Side-chain replacements in an antibody Fv against a head-tail adaptor protein

Target, the head-tail adaptor protein: MNLKPGDMNCRIAISYVQSGRGPLGEPLPEKQVESGKAWAKRELVSGRKVRTLDQQQVVETCLFTVYPGVLVDIDWKITTKNLVYTVRNIDRKTDRIIITGEADGRHDRAGD

Starting Fv, numbered sequentially along each chain: VH: EVQLVESGGGLVQPGGSLKLSCAASGFTFSDYYMNWVRQAPGKGLEWVARILDDLPNYDTYYADSVKDRFTISRDDSKNTAYLQMNNLKTEDTAVYYCARRNDPYGDGLDYWGQGTLVTVSS VL: QTVVTQEPSLTVSPGGTVTLTCGSSTGAVTLLNFPNWVQQKPGQAPRGLIGSTSIRASGTPARFSGSLLGGKAALTLSGVQPEDEAEYYCLLKFGNDEVFGGGTKLTVL

Backbone model:
């Protein structure tokens, strides 16, 4: 199936967490490194809400299809307007990259 | 066509403050990260600051040489980026450019303004 | 402190081929440094040429190409024209910080 530009309507920000040690071997605080953004086709694969102690958790799995050349790897983060996903799988095809993202825990909205 | 126009440069004494503006047109400003880059007379380019878009929360990043003295901001309703410069030093003398980052593939800083001169001198 | 190193100057004949390089004091340059290339002609504002190692900005002529070569970012000009005489800066990203190289002055003779 051909990838159409109009299907690429989900704006995503891509980042990873940098972990490291200082010169004395001490653990450094984790740092989020912004790694650009892309337009993606977002497709919901599965989703359910989990409520505990008056909190609402959204647990969902989405596919994000982007053009080739977008830099992304396993355990990186994909941020959308609604949720932050962790990259669990990447299928690299000739004309597209299909990213499986899983949202872990509650995100009401960016900036909430 | 994409246009970026800087303003607010001028002559200021050490310890003073200035606020630069970058008025953008010809593109959807809110979809792009914005940067400030400076060039001291006769010298090369120096990256100063970057501000992301609202995804997720307008994060900002600064060169060490300006950290805690300069603040980058944006107003998407006015298509304008800003650089608030405080406690200016003579080494801050430069032409200040704004530049947009061309995403989604990180094409770099594709469009630049013409620059505004900041001179810090006693 | 991270230093990004470029040749200070290079000379090429019209129609010739030249490669500018961009190295990092921290080690080999990779895709995670998001190399990009900026052209500045005398008395003018800079313009972007190449982003993310190899992707041409809109309006960048096809004679400009970007790559990784021998642990450095590289900008190759094939079929150089007189209007390509300019200063060329590379910009590398290190985590969330960015560092320009010192620039390469390209002379077309």
């Amino acid at each position: 199936m051909n990838l159409k530009p109009g299907d690429m309507n989900c704006r995503i920000a891509i980042s990873y967490v940098q972990s490291g040690r200082g010169p004395l071997g001490e653990p450094l605080p984790e740092k989020q490194v912004e790694s650009g953004k892309a337009w993606a086709k977002r497709e919901l694969v599965s989703g359910r809400k989990v409520r505990t102690l008056d909190q609402q958790q959204v647990v969902e799995t989405c596919l994000f299809t982007v053009y080739p050349g977008v830099l992304v790897d396993i355990d990186w983060k994909i941020t959308t307007k609604n949720l932050v996903y962790t990259v669990r799988n990447i299928d690299r095809k000739t004309d597209r990259i299909i990213i499986t993202g899983e949202a872990d825990g509650r995100h009401d909205r960016a900036g909430d | 066509e994409v246009q970026l126009v800087e303003s607010g440069g001028g002559l200021v004494q050490p310890g003073g403050s200035l606020k630069l503006s970058c008025a953008a047109s010809g593109f959807t400003f809110s979809d792009y990260y914005m940067n400030w880059v400076r060039q001291a007379p006769g010298k090369g380019l120096e990256w100063v600051a970057r501000i992301l878009d609202d995804l997720p929360n307008y994060d900002t990043y600064y060169a060490d040489s300006v950290k805690d003295r300069f603040t980058i901001s944006r107003d998407d309703s006015k298509n304008t980026a800003y650089l608030q410069m405080n406690n200016l030093k003579t080494e801050d003398t430069a032409v200040y450019y704004c530049a947009r980052r061309n995403d989604p593939y990180g094409d770099g800083l594709d469009y630049w303004g013409q620059g505004t001169l900041v001179t810090v001198s006693s | 402190q991270t230093v990004v190193t470029q040749e200070p100057s290079l000379t090429v004949s019209p129609g010739g081929t030249v490669t500018l390089t961009c190295g990092s004091s921290t080690g080999a340059v990779t895709l995670l440094n998001f190399p990009n290339w900026v052209q500045q002609k005398p008395g003018q504002a800079p313009r972007g040429l190449i982003g993310s190692t190899s992707i041409r900005a809109s309006g960048t002529p096809a004679r400009f190409s970007g790559s990784l070569l021998g642990g450095k970012a590289a900008l190759t000009l094939s079929g150089v024209q007189p209007e390509d005489e300019a200063e060329y800066y590379c910009l590398l990203k290190f985590g969330n910080d960015e560092v320009f190289g010192g620039g390469t002055k390209l002379t077309v003779l």

All structures and binding outcomes described here came from computational prediction rather than measurement.

Trial 1 introduced light-chain L32V/K93Q into the starting design, the first baseline, and computed binding fell sharply. Light-chain L32 had rested against target L71 and W76, while light-chain K93 had formed a salt bridge with target E34 and a hydrogen bond to its backbone. The variant could not be placed reliably on the target. A shorter hydrophobic side chain and a lost positive charge were both plausible causes.

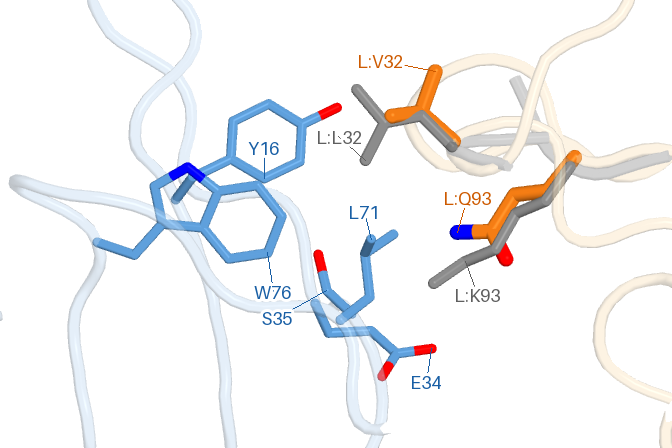
Light-chain L32V/K93Q overlaid on the baseline pose near target E34, L71 and W76, with old side chains in gray, new ones in orange and target residues in blue. Here and below, any dashes link polar atoms that lie close in one sampled model; the text follows the consensus of the predictions, so the two can differ.

In trial 2, light-chain K93N/G95V underperformed badly in silico. Asparagine removed the charge that had paired with target E34, and valine added bulk where glycine had only grazed target V33. No dependable complex was predicted, so the cost of losing the lysine could not be separated from possible crowding or strain in CDR-L3.

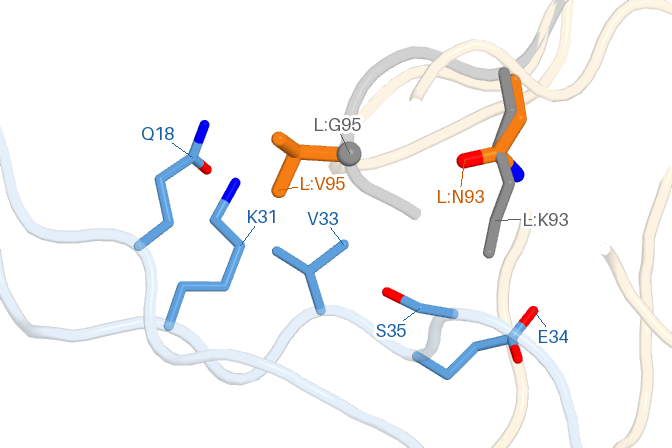
Light-chain K93N/G95V overlaid on the baseline pose near target V33, E34 and S35.

Trial 3, heavy-chain Y32F/D53F, was predicted to diminish binding greatly. Heavy-chain Y32 had made only marginal contact with target K37, whereas D53 in CDR-H2 had formed salt bridges with target R11 and K37. The variant's binding mode was uncertain, but a nonpolar ring seemed a poor substitute for a carboxylate beside these basic residues.

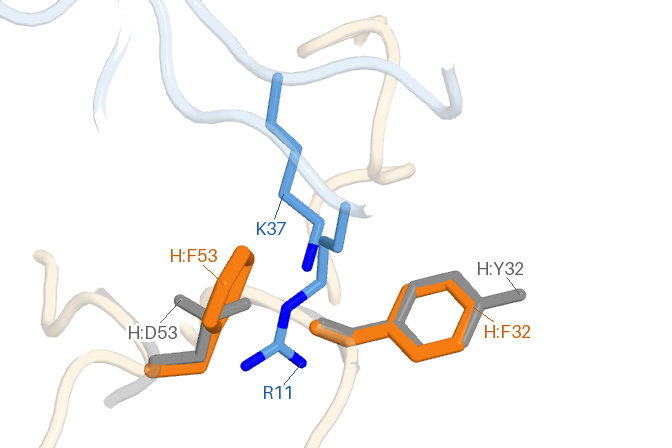
Heavy-chain Y32F/D53F superimposed on the baseline pose beside target R11 and K37.

Trial 4 combined heavy-chain P104E with light-chain K93G, and computed binding went down steeply. The CDR-H3 proline had lain against target A38, and the lysine had engaged target E34. No trustworthy pose emerged. Removal of light-chain K93 had again accompanied a large loss, although exchanging a rigid proline for a charged residue might also have disturbed the heavy-chain loop.

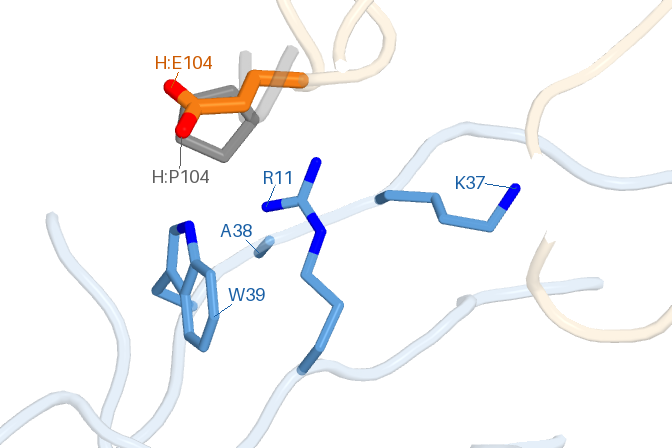
Heavy-chain P104E with target R11, K37, A38 and W39.

Heavy-chain D54N, in trial 5, left computed binding about the same. The salt bridge from this CDR-H2 position to target R11 became a hydrogen bond, and neighboring heavy-chain L55 lost contact with target A13. A neutral polar partner for the arginine appeared sufficient here, but the baseline kept its aspartate.

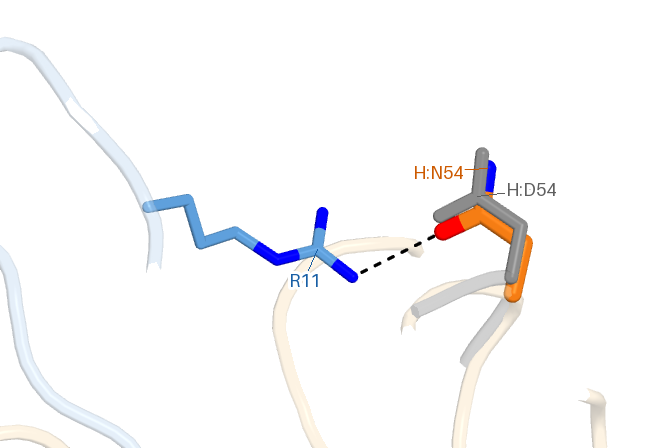
Heavy-chain D54N beside target R11.

Trial 6 tested heavy-chain D31Y, which was predicted to boost binding. The CDR-H1 aspartate had formed a salt bridge with target R11. Tyrosine instead lay against target R11 and W39, and the backbone hydrogen bond to target K37 persisted. Aromatic rings sit well against arginine and tryptophan, which may have outweighed the lost charge pair in this background. The variant became the baseline.

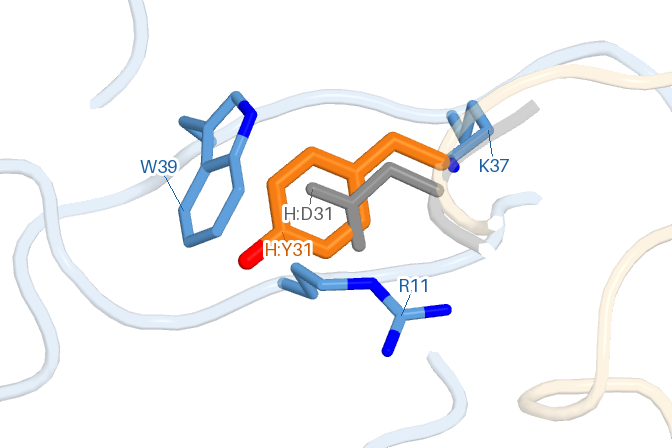
Heavy-chain D31Y with target R11, K37 and W39.

In trial 7, heavy-chain Y31W/L55H was expected to hurt binding severely. Heavy-chain L55 had nestled among target R11, I12, A13, T79, T80 and K81. The more polar histidine may have fitted that surface poorly, or tryptophan may have been too large beside target R11 and W39. Without a reliable model of the complex, neither replacement could be singled out.

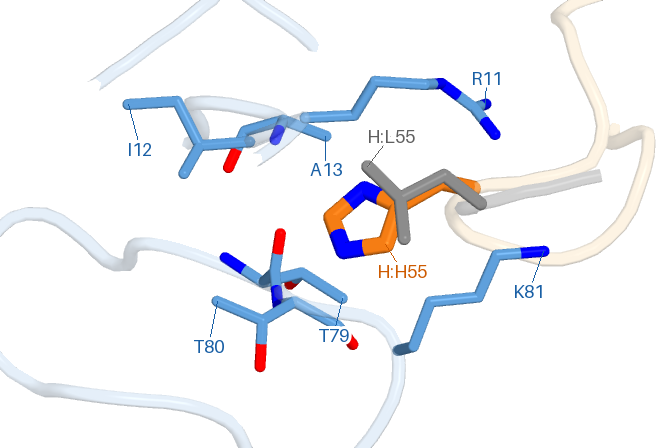
Heavy-chain L55H overlaid on the baseline pose among target R11, I12, A13, T79, T80 and K81.

Trial 8 paired heavy-chain D107Y with light-chain F34Q and outperformed the baseline in silico. The CDR-H3 aspartate had only brushed target S35 and G36, whereas tyrosine lay along target E34, S35 and G36 and hydrogen-bonded to E34. The light-chain glutamine kept phenylalanine's contact with target L71 but not with S35. Elsewhere, heavy-chain R101 and light-chain K93 lost their salt bridges to target E34, and light-chain L31 drew away from target L71. Fuller coverage of the strand or removal of a negative charge near target E34 may have helped, but neither replacement was tested alone. Both were carried forward.

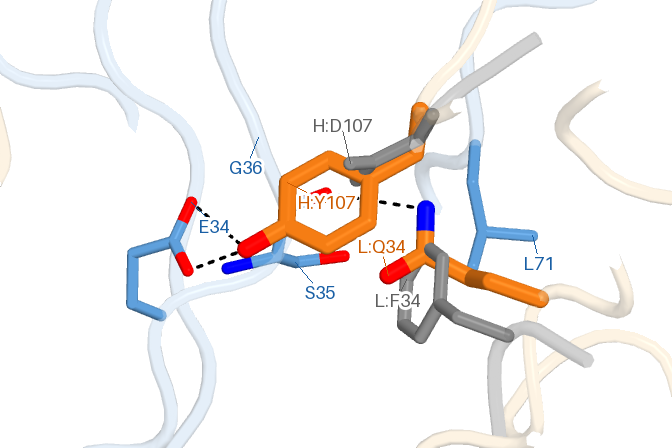
Heavy-chain D107Y and light-chain F34Q with target E34, S35, G36 and L71.

With heavy-chain D53E in trial 9, computed binding dropped far below the baseline. Aspartate had bridged target R11 and K37, and the glutamate variant yielded no credible pose. Because the charge was unchanged and the side chain only one methylene longer, this site appeared to demand precise geometry.

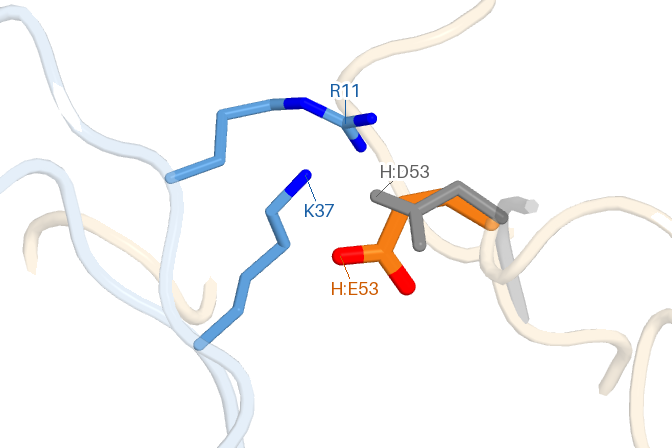
Heavy-chain D53E superimposed on the baseline pose beside target R11 and K37.

Trial 10, heavy-chain D54W with light-chain K93Y, was predicted to diminish binding. Tryptophan gave up the salt bridge to target R11 and leaned on target K81. Tyrosine preserved the hydrogen bond to the backbone of target E34 and added contact with target V33. Heavy-chain Y31 gained a backbone hydrogen bond to target R11, and heavy-chain Y107 reached target V70. However, the salt bridges from heavy-chain R50 to target E34 and from heavy-chain D53 to target R11 disappeared, as did the contact of heavy-chain Y61 with target E34. The new contacts apparently did not repay the disrupted charge pairs.

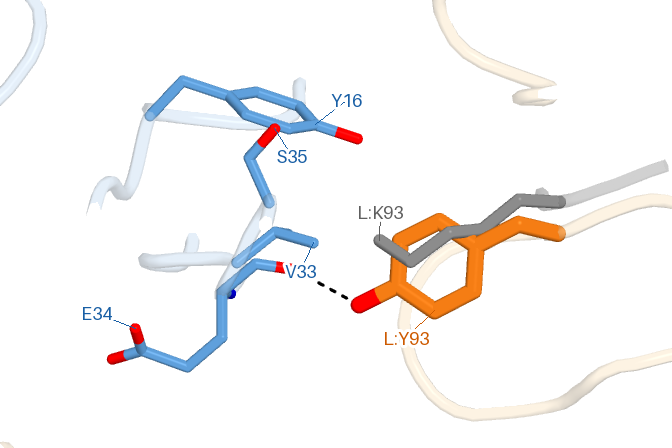
Light-chain K93Y with target Y16, V33, E34 and S35.

Trial 11 examined heavy-chain Y32F alone, and it was expected neither to help nor to hurt. Either ring only skimmed target K37, so the hydroxyl seemed dispensable. This pointed to heavy-chain D53F as the likely cause of the loss in trial 3, although the background differed. The baseline retained tyrosine.

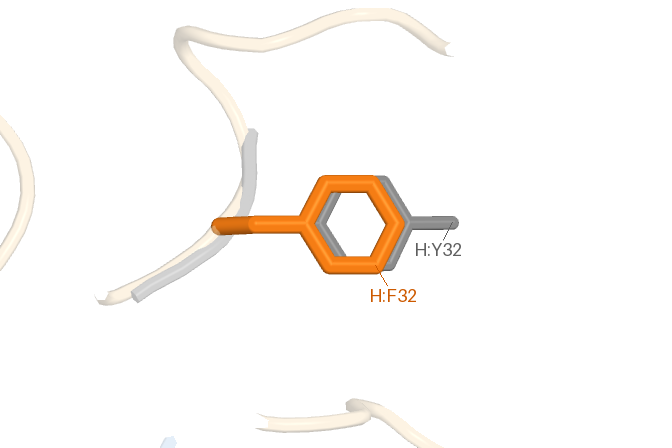
Heavy-chain Y32F, with no target residue near enough to be drawn.

In trial 12, heavy-chain D103N/Y105E performed on a par with the baseline in silico. Asparagine stayed against target K37 and added a hydrogen bond between the two backbones. Glutamate lost tyrosine's contact with target Y67 and found no stable partner, while heavy-chain P104 parted from target A38. Either these CDR-H3 changes offset each other or each mattered little, and neither replacement was kept.

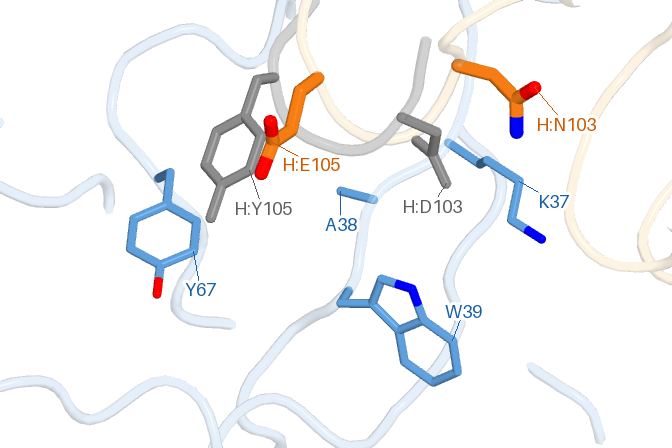
Heavy-chain D103N/Y105E with target K37, A38, W39 and Y67.

Trial 13 made the reversion heavy-chain Y31D, and computed binding was essentially unchanged. The ring's contacts with target R11 and W39 vanished, the backbone hydrogen bond to target K37 remained, and light-chain K93 regained its salt bridge to target E34. That recovery may have compensated, suggesting that the advantage seen in trial 6 depended on the surrounding interface. Tyrosine stayed in the baseline.

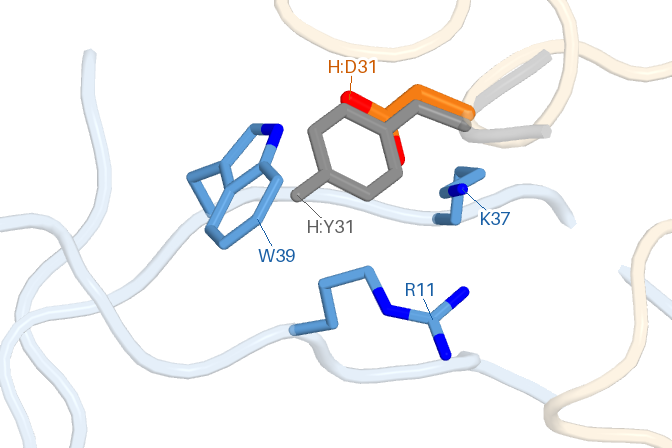
Heavy-chain Y31D with target R11, K37 and W39.

Heavy-chain Y31D/Y107H, in trial 14, roughly matched the baseline in silico. Aspartate again kept only the backbone hydrogen bond to target K37, and histidine made no lasting contact where tyrosine had covered target E34 to G36. Meanwhile, light-chain Q34 gained a hydrogen bond to target S35, and light-chain K93 again paired with target E34. The contacts of heavy-chain Y107 therefore seemed replaceable, and the gain in trial 8 may have owed more to removing the aspartate or to light-chain F34Q. The baseline did not change.

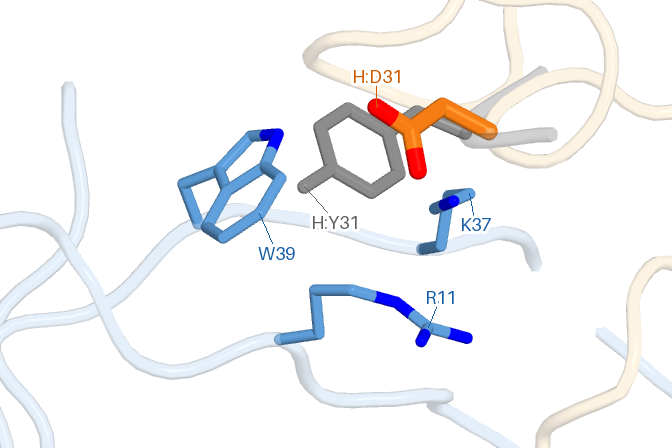
Heavy-chain Y31D in the Y31D/Y107H variant, with target R11, K37 and W39.

Trial 15 joined heavy-chain P56V with light-chain L31E, and computed binding went up. Both positions were peripheral: proline had grazed target T79, valine grazed target A13 and T79, and light-chain position 31 touched target L71 only lightly before and after. Elsewhere, heavy-chain R101 recovered its salt bridge to target E34 as heavy-chain Y107 let go of that residue. Heavy-chain D103 gained a hydrogen bond to the backbone of target K37, and the heavy-chain Y31 ring shifted from target R11 to K37. The direct contacts did not explain the gain, which may have reflected a resettling of the loops. Both replacements were retained.

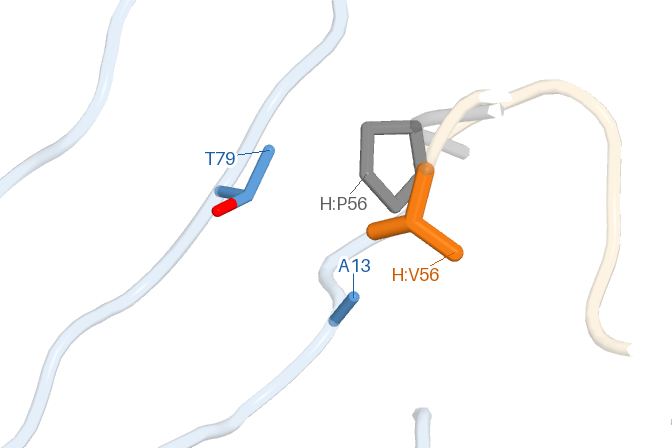
Heavy-chain P56V with target A13 and T79.

The best design overall carried heavy-chain D31Y/P56V/D107Y and light-chain L31E/F34Q. Its interface was modelled with confidence, and it far outperformed the starting Fv in silico.

Final sequence: VH: EVQLVESGGGLVQPGGSLKLSCAASGFTFSYYYMNWVRQAPGKGLEWVARILDDLVNYDTYYADSVKDRFTISRDDSKNTAYLQMNNLKTEDTAVYYCARRNDPYGYGLDYWGQGTLVTVSS VL: QTVVTQEPSLTVSPGGTVTLTCGSSTGAVTELNQPNWVQQKPGQAPRGLIGSTSIRASGTPARFSGSLLGGKAALTLSGVQPEDEAEYYCLLKFGNDEVFGGGTKLTVL

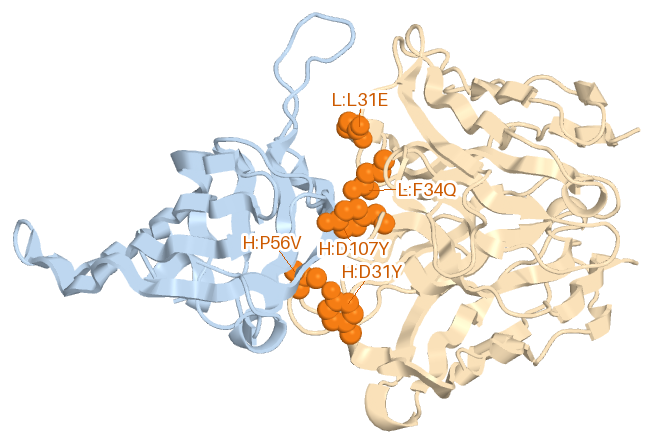
The whole final complex, with the target in pale blue, the binder in pale orange and side chains that differ from the start as orange spheres.

Taken together, the predictions favored a binder that complemented two oppositely charged sites. Target R11 and K37 called for aspartate at heavy-chain position 53, supported by aspartate or asparagine at 54. Target E34 was met by heavy-chain R50 and R101 and light-chain K93, flanked by heavy-chain L52 and Y61, while light-chain N96 hydrogen-bonded to the strand's backbone. Leucines supplied nonpolar contact at heavy-chain position 55, against target I12, A13 and their neighbors, and at light-chain position 32, against target Y16 and W76. Tyrosines at heavy-chain positions 31 and 107 suited the interface but appeared replaceable, and heavy-chain positions 32, 103 and 105 tolerated the changes tried. The predictions argued most directly against enlarging heavy-chain D53, even with its charge preserved. On the evidence of paired replacements only, they also disfavored removing light-chain K93, exchanging heavy-chain L55 or light-chain L32, and placing a bulky aromatic residue at heavy-chain position 54.